# Designing an antibody against an archaeal winged helix-turn-helix domain

The site on this archaeal winged helix-turn-helix domain-containing protein mixes charged, aromatic and aliphatic side chains. An antibody Fv must cover the nonpolar surface while compensating any charges it removes from water.

Target: MAEELKDRILKFLEDKRGQKFNIRAISKELGISYATCLKWVEVLIAENKIKVEDYGNIKLVWVEENERPSGEN

Starting Fv: VH: QVQLQESGPGLVEPSGTLSLTCAVSGGSISDNDIWTWVRQTPGTGLEWIGEIWYGGRTDYNPSLKSRVTISVDKSKNQFSLKLSSVIAADTAAYYCAREPNGFVFYDYWGQGTLVTVSS VL: DIQMTQSPSSLSASVGDRVSITCRASQNIDNFLNWYQQKPGKAPKLLINAASNLQSGVPSRVSGSGSGTDFTLTISSLQSEDFATYYCQQFADNPWTFGQGTKVEIK

The predicted pose of the binder on its target:
Amino acid sequence: MAEELKDRILKFLEDKRGQKFNIRAISKELGISYATCLKWVEVLIAENKIKVEDYGNIKLVWVEENERPSGEN
Amino acid sequence: QVQLQESGPGLVEPSGTLSLTCAVSGGSISDNDIWTWVRQTPGTGLEWIGEIWYGGRTDYNPSLKSRVTISVDKSKNQFSLKLSSVIAADTAAYYCAREPNGFVFYDYWGQGTLVTVSS
Amino acid sequence: DIQMTQSPSSLSASVGDRVSITCRASQNIDNFLNWYQQKPGKAPKLLINAASNLQSGVPSRVSGSGSGTDFTLTISSLQSEDFATYYCQQFADNPWTFGQGTKVEIK
Repeated sequence: MAEELKDRILKFLEDKRGQKFNIRAISKELGISYATCLKWVEVLIAENKIKVEDYGNIKLVWVEENERPSGEN
Repeated sequence: QVQLQESGPGLVEPSGTLSLTCAVSGGSISDNDIWTWVRQTPGTGLEWIGEIWYGGRTDYNPSLKSRVTISVDKSKNQFSLKLSSVIAADTAAYYCAREPNGFVFYDYWGQGTLVTVSS
Repeated sequence: DIQMTQSPSSLSASVGDRVSITCRASQNIDNFLNWYQQKPGKAPKLLINAASNLQSGVPSRVSGSGSGTDFTLTISSLQSEDFATYYCQQFADNPWTFGQGTKVEIK
């Protein structure tokens, strides 16, 4: 159950690649508690599966689009 | 500076519908913010009623959900509360409030309006 | 629902006194707690976000501390404008819930 919520958060961000979300927005989109959402977001950050911009009382998180355009070979 | 002001009838008959409007001035109703109703009684204290947010989506207190409708009218820069089938326990001061985008608190509140359900 | 219990329900104090108000959550809420001040006939005003973060324009004599289940709001030297009712509010889980309030009165 707990790991299912982590996977739901990651999938939400992957379905919206390149878009930045604050924790409150993710919690509301998925219908999960703020505390649980933040906890799993922090785990995903620590696992290097999502990016973060931390402004103290607001975190913005996202999954990057493909980082390299074709043609760099 | 953003200001919020509640308006509506102060007296409602039992079984009737409580209907309030919150006028927003000094700023516009933003889709990014969350627009909220809270009520206050000496017995229950402050109680979150519900909120309206991006795309007109709503979340309601489970204890009130079957009776509550919150809506927004951007052209009038207002949002509103309807509570149906009222009872004496719905007598309270009703406040509107803003939760600014990305934060987890209410930064602006209305003055509050007392609504009494006559017995 | 997460219940928030404040203590005391009221207190009497004089200008210059140090006062402390406690708030206890029915379960761990980490630091997901706000403090509001409300004066009679007026709306609540945010003082503290996330247990300890002082809002802009709030005097430095006001502070918050705690985490988990136990939280404290402290006013180090009470001023006349501090006589009000104080509420804690958790935002860890829906529905967001408030403490019953602590009324700070002039002695």

Structures and outcomes here are computational predictions, not measurements. Numbering is sequential along each chain. Each variant is built from and compared with the template, the best design so far.

## Heavy-chain isoleucine 34 to glycine, aspartate 59 to glutamate and glutamate 99 to tyrosine

Ile34 grazes target Arg24 and Lys28, which form salt bridges with Glu99 and Asp59, respectively. Predicted recognition is far poorer than in the template. No reliable pose emerges, perhaps because Arg24 loses a countercharge.

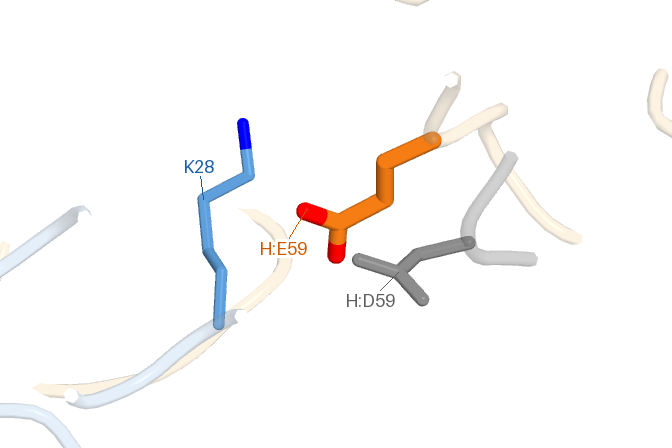
Heavy-chain aspartate 59 to glutamate beside target Lys28, with the old side chain gray, the new orange and the target blue. Here and below, any dashes link polar atoms that lie close in one sampled model; the discussion ignores those that don't recur across predictions.

## Heavy-chain phenylalanine 103 to leucine; light-chain aspartate 93 to glutamate and asparagine 94 to aspartate

Phe103 rests against target Asn57 and Ile58, Asp93 meets Ser33, and Asn94 skims Arg24. The substitutions strengthen the predicted interaction, and this variant becomes the template. Leu103 retains Ile58, Glu93 retains Ser33, and Asp94 bridges Arg24 and Lys28. Added negative charge plausibly suits this basic pair, although no substitution is isolated.

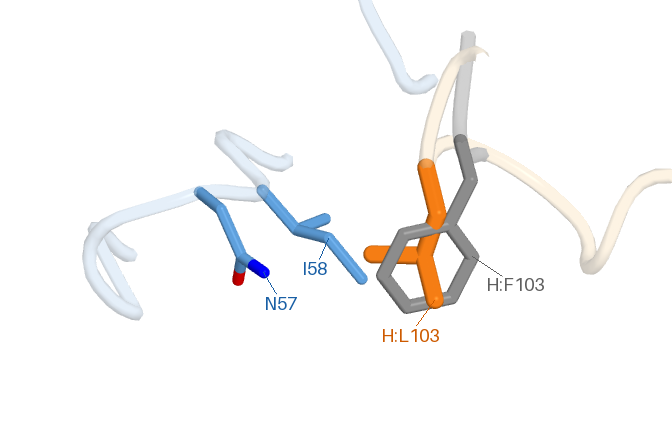
Heavy-chain phenylalanine 103 to leucine beside target Asn57 and Ile58.

## Heavy-chain arginine 57 to glutamate and glutamate 99 to arginine; light-chain phenylalanine 32 to glutamine

Arg57 hydrogen-bonds to the target's Lys28 backbone, Glu99 pairs with Arg24, and Phe32 covers Tyr34, Ala35 and Leu38. This variant is predicted to associate far less readily. Its placement is uncertain; Arg99 would confront Arg24 with like charge.

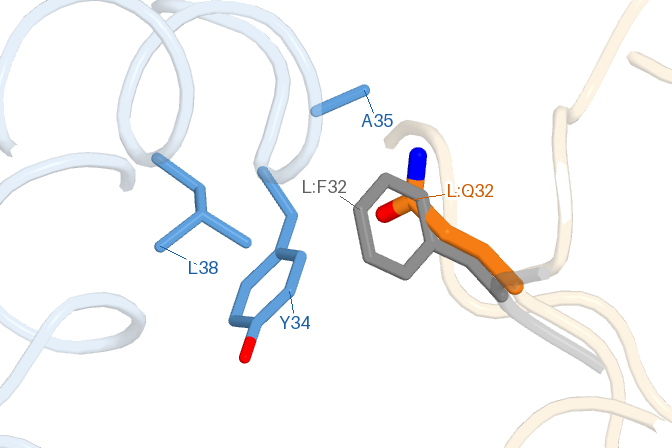
Light-chain phenylalanine 32 to glutamine, overlaid on the template's pose near target Tyr34, Ala35 and Leu38.

## Heavy-chain glutamate 51 to lysine; light-chain phenylalanine 91 to threonine and alanine 92 to serine

Glu51 bridges target Arg24 and Lys28, Phe91 contacts Tyr34, and Ala92 bonds backbone to backbone with Tyr34 and Ala35. Computed recognition is much poorer, without a dependable pose. Charge reversal and reduced cover for Tyr34 could both contribute.

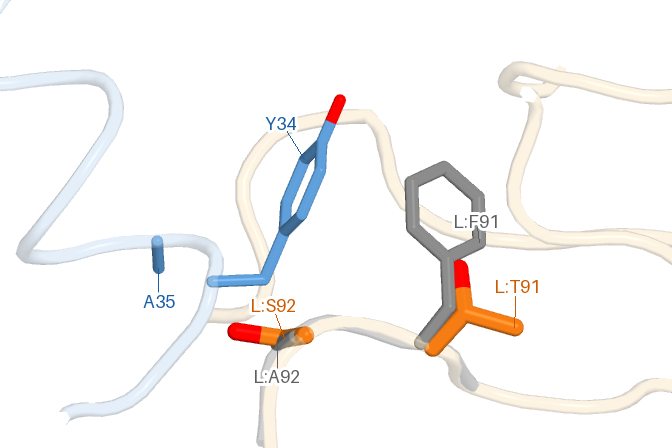
Light-chain alanine 92 to serine and phenylalanine 91 to threonine, overlaid on the template's pose near target Tyr34 and Ala35.

## Heavy-chain arginine 57 to lysine and glutamate 99 to arginine; light-chain aspartate 94 to valine

Arg57 lies against target Lys28, Glu99 pairs with Arg24, and Asp94 bridges both. The modelled interaction becomes far weaker. The complex is unresolved, plausibly because two acids leave the basic pair and a cation arrives.

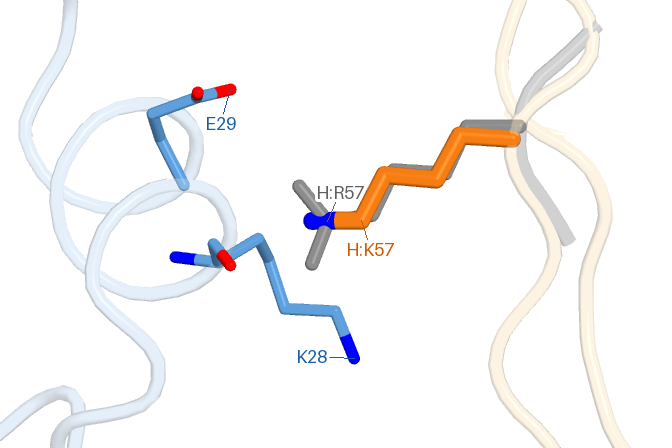
Heavy-chain arginine 57 to lysine, overlaid on the template's pose near target Lys28 and Glu29.

## Heavy-chain arginine 57 to glutamate and glutamate 99 to tyrosine

Arg57 engages target Lys28, and Glu99 balances Arg24. Association is expected to occur much less readily. No convincing pose appears, suggesting that an acid at 57 cannot replace the one at 99.

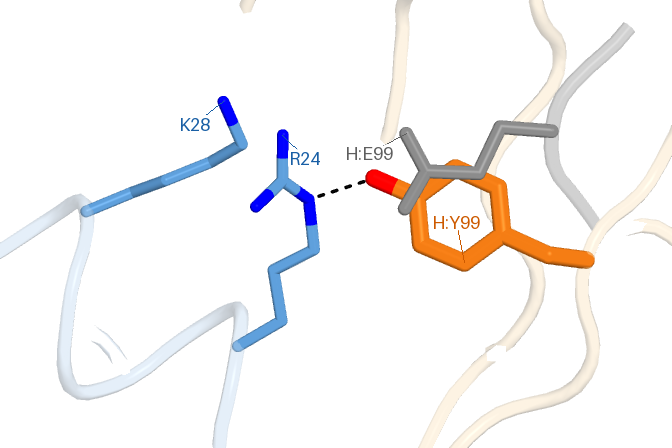
Heavy-chain glutamate 99 to tyrosine beside target Arg24 and Lys28.

## Heavy-chain glutamate 99 to lysine and glycine 102 to arginine

Glu99 pairs with target Arg24, while Gly102 brushes Asn22, Asn57 and Ile58. Predicted recognition falls steeply, leaving no trustworthy pose. Two new cations in the heavy chain's CDR3 probably repel Arg24.

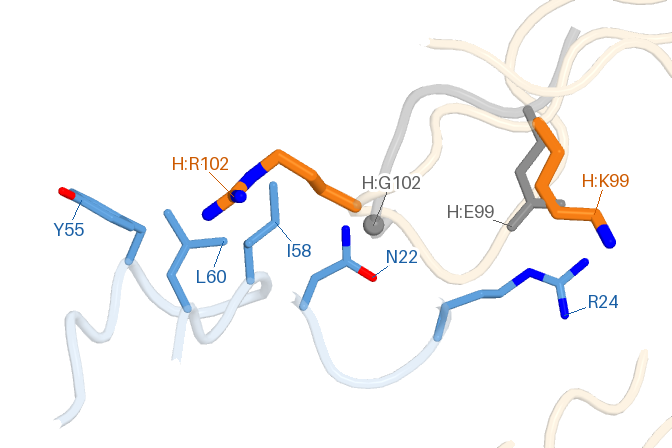
Heavy-chain glycine 102 to arginine and glutamate 99 to lysine, overlaid on the template's pose near target Asn22, Arg24 and Ile58.

## Heavy-chain tyrosine 54 to phenylalanine and glycine 102 to tyrosine; light-chain glutamate 93 to leucine

Tyr54 grazes target Ala25, Gly102 lies near Ile58, and Glu93 meets Ser33. The predicted interaction is much weaker. Phe54 makes no lasting contact, Leu93 retains Ser33, and Tyr102 reaches Ile58 and Leu60. However, light-chain Ala92 loses its backbone bond to Ala35, and packing around Arg24 thins, suggesting that the added bulk shifts the interface.

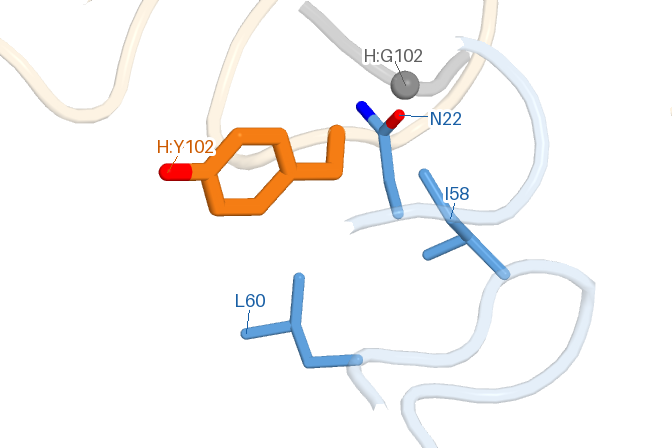
Heavy-chain glycine 102 to tyrosine beside target Asn22, Ile58 and Leu60.

## Heavy-chain leucine 103 to valine; light-chain asparagine 49 to serine and alanine 92 to lysine

Leu103 contacts target Ile58, framework Asn49 skims Asn57, and Ala92 bonds to the Tyr34 and Ala35 backbone. The variant is predicted to associate far less readily. Val103 keeps Ile58 and Ser49 disengages. Lys92 touches Ala35 without the backbone bonds, which may require a small residue.

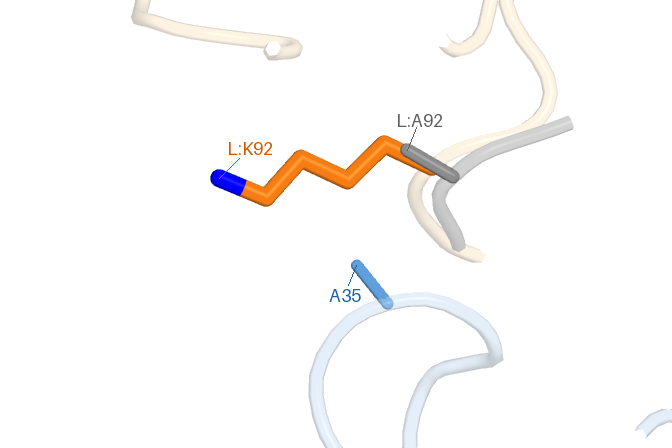
Light-chain alanine 92 to lysine beside target Ala35.

## Light-chain phenylalanine 91 to leucine and glutamate 93 to aspartate

Phe91 lies against target Tyr34, and Glu93 against Ser33. Modelled recognition is far poorer. Asp93 keeps Ser33, but Leu91 scarcely reaches Tyr34, and heavy-chain Arg57 releases Lys28. Together the smaller side chains may loosen the fit.

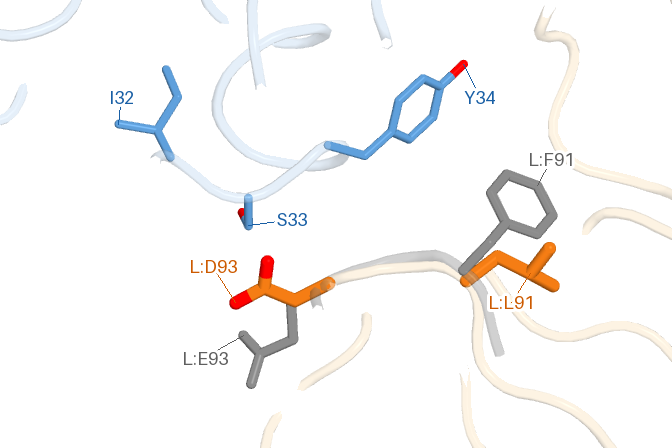
Light-chain glutamate 93 to aspartate and phenylalanine 91 to leucine beside target Ser33 and Tyr34.

## Heavy-chain valine 104 to isoleucine; light-chain phenylalanine 91 to leucine and tryptophan 96 to threonine

Val104 touches target Arg24 and Tyr34, Phe91 meets Tyr34, and Trp96 flanks Arg24. The computed interaction weakens greatly, with no settled pose. Removing both aromatic residues probably leaves these target side chains poorly enclosed.

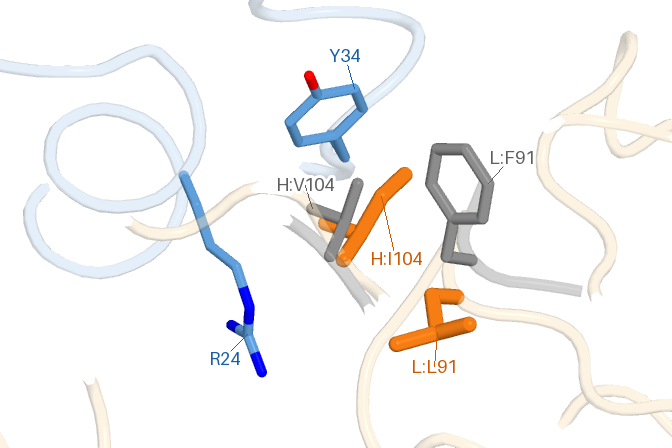
Heavy-chain valine 104 to isoleucine and light-chain phenylalanine 91 to leucine beside target Arg24 and Tyr34.

## Heavy-chain arginine 57 to lysine; light-chain phenylalanine 32 to leucine

Arg57 engages target Lys28, while Phe32 spans Tyr34, Ala35 and Leu38. This variant is predicted to associate more readily and becomes the template. Lys57 forms a salt bridge with Glu29, Leu32 retains Tyr34 and Ala35, and heavy-chain Ile34 settles against Arg24 and Lys28. These contacts may explain the gain, and the earlier setback with Lys57 probably reflects its accompanying substitutions.

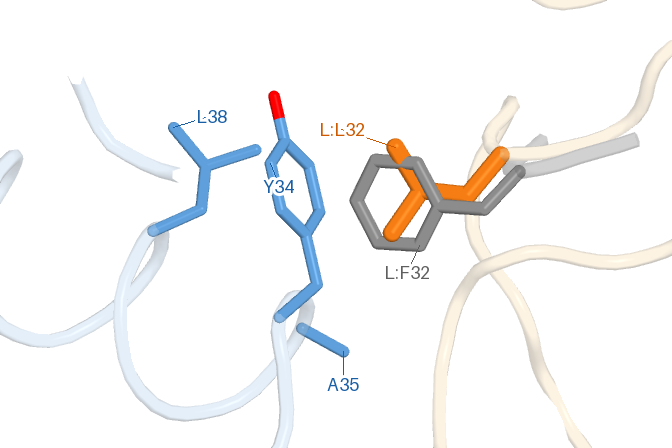
Light-chain phenylalanine 32 to leucine beside target Tyr34, Ala35 and Leu38.

## Heavy-chain lysine 57 to arginine, asparagine 101 to phenylalanine and glycine 102 to serine

Lys57 pairs with target Glu29, Asn101 hydrogen-bonds to Asn22, and Gly102 brushes Asn22 and Ile58. Predicted recognition is much poorer. Arg57 keeps Glu29 and adds Lys28, Phe101 trades Asn22 for Leu60, and Ser102 presses on Asn22 and Ile58. These contacts offer no clear explanation; the loop may need glycine's flexibility.

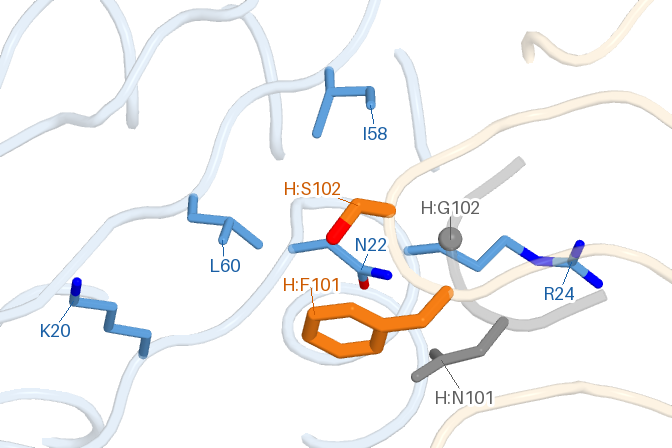
Heavy-chain glycine 102 to serine and asparagine 101 to phenylalanine beside target Asn22, Ile58 and Leu60.

## Heavy-chain glutamate 99 to aspartate and leucine 103 to tyrosine; light-chain aspartate 94 to glycine

Glu99 bridges to target Arg24, which Asp94 now only grazes, and Leu103 contacts Ile58. The expected interaction is far weaker, and the pose indeterminate. Aspartate preserves the charge at 99 but may lack the reach, although the other substitutions could be responsible.

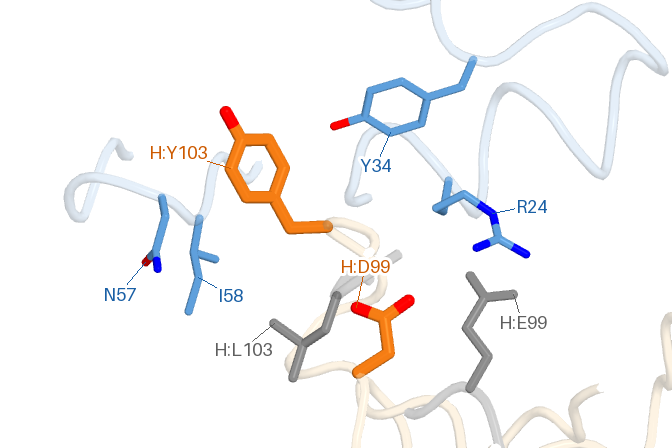
Heavy-chain leucine 103 to tyrosine and glutamate 99 to aspartate beside target Arg24 and Ile58.

## Heavy-chain asparagine 101 to tyrosine; light-chain phenylalanine 91 to leucine

Asn101 hydrogen-bonds to target Asn22, and Phe91 contacts Tyr34. The variant is predicted to associate about as readily as the template, which is retained. Tyr101 covers Asn22 and Leu60, perhaps offsetting the lost bond. Leu91 reaches Tyr34 here, so a ring at 91 appears dispensable in some settings.

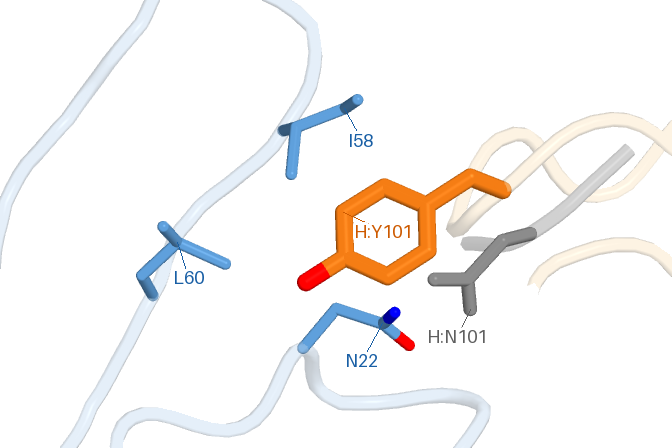
Heavy-chain asparagine 101 to tyrosine beside target Asn22, Ile58 and Leu60.

## Heavy-chain isoleucine 34 to leucine and glycine 102 to isoleucine

Ile34 rests on target Arg24 and Lys28, while Gly102 skims Asn22 and Ile58. Computed recognition is far poorer. Leu34 retains only Lys28, and Ile102 meets Asn22 and Ile58. Heavy-chain Asn101 loses its bond to Asn22, possibly through crowding.

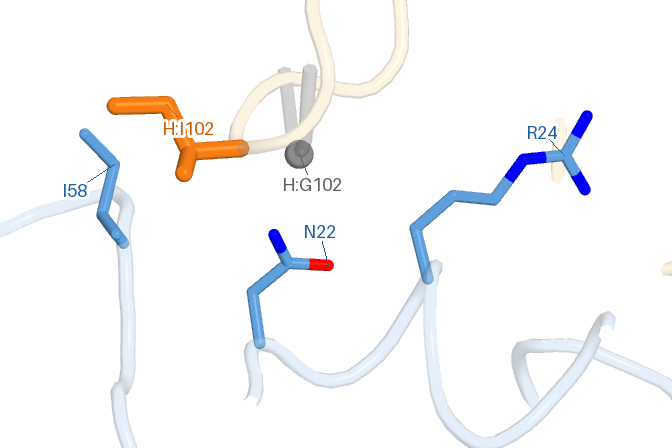
Heavy-chain glycine 102 to isoleucine beside target Asn22, Arg24 and Ile58.

## Heavy-chain tyrosine 54 to asparagine; light-chain phenylalanine 91 to tyrosine

Tyr54 has no persistent target contact, and Phe91 meets target Tyr34. The predicted interaction is stronger, making this variant the template. Asn54 hydrogen-bonds to Glu29, while Tyr91 preserves packing against Tyr34. An amide donor suits the carboxylate, though either substitution could supply the gain.

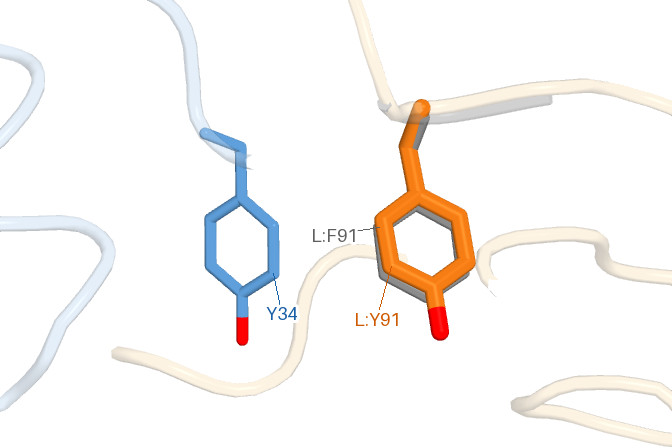
Light-chain phenylalanine 91 to tyrosine beside target Tyr34.

## Heavy-chain asparagine 101 to leucine and glycine 102 to glutamine; light-chain tryptophan 96 to leucine

Asn101 bonds to target Asn22, Gly102 brushes Ile58, and Trp96 flanks Arg24. Association is predicted to occur far less readily. Leu101 touches Ala25 and bonds to Asn22 through backbone, Gln102 reaches Ile58 and Leu60, and Leu96 retains Arg24. Loop strain or loss of the indole beside arginine may outweigh these contacts.

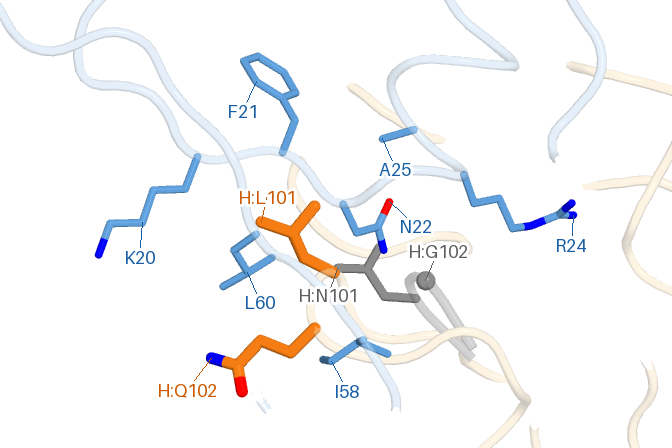
Heavy-chain asparagine 101 to leucine and glycine 102 to glutamine beside target Asn22, Ala25, Ile58 and Leu60.

## The resulting design

The best design carries heavy-chain Asn54, Lys57 and Leu103 with light-chain Leu32, Tyr91, Glu93 and Asp94. It is predicted, with a confidently placed interface, to bind far better than the starting Fv.

Final Fv: VH: QVQLQESGPGLVEPSGTLSLTCAVSGGSISDNDIWTWVRQTPGTGLEWIGEIWNGGKTDYNPSLKSRVTISVDKSKNQFSLKLSSVIAADTAAYYCAREPNGLVFYDYWGQGTLVTVSS VL: DIQMTQSPSSLSASVGDRVSITCRASQNIDNLLNWYQQKPGKAPKLLINAASNLQSGVPSRVSGSGSGTDFTLTISSLQSEDFATYYCQQYAEDPWTFGQGTKVEIK

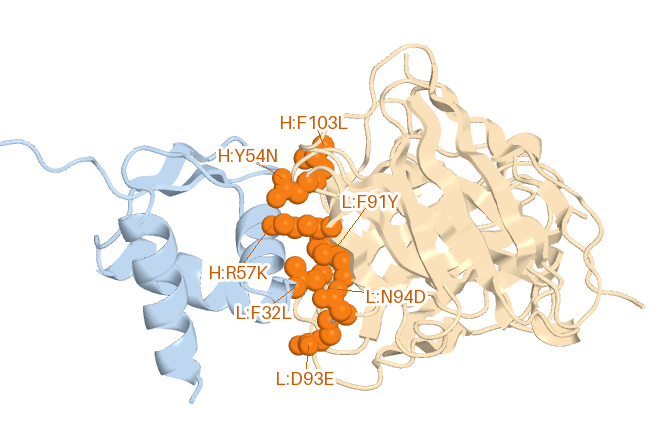
The final complex, with the target pale blue, the antibody pale orange and substituted side chains as orange spheres.

## What the predictions favor

Around target Arg24 and Lys28, the predictions favor acids at heavy-chain 51, 59 and 99, with packing from heavy-chain Ile34, Trp53 and Val104 and light-chain Trp96. Target Glu29 suits a cation and a hydrogen-bond donor, supplied by heavy-chain Lys57 and Asn54.

Target Tyr34 and Ala35 suit nonpolar or aromatic cover from light-chain Leu32 and Tyr91, with small Ala92 making backbone bonds and Glu93 beside Ser33. Heavy-chain Leu103 covers target Ile58, while Asn22 accepts asparagine or possibly tyrosine at heavy-chain 101.

The predictions disfavor cations facing the basic pair, bulk at light-chain 92, and replacement of heavy-chain Glu99, heavy-chain Gly102 or light-chain Trp96, even where new contacts form. Because substitutions always occur in combination, each preference remains an inference.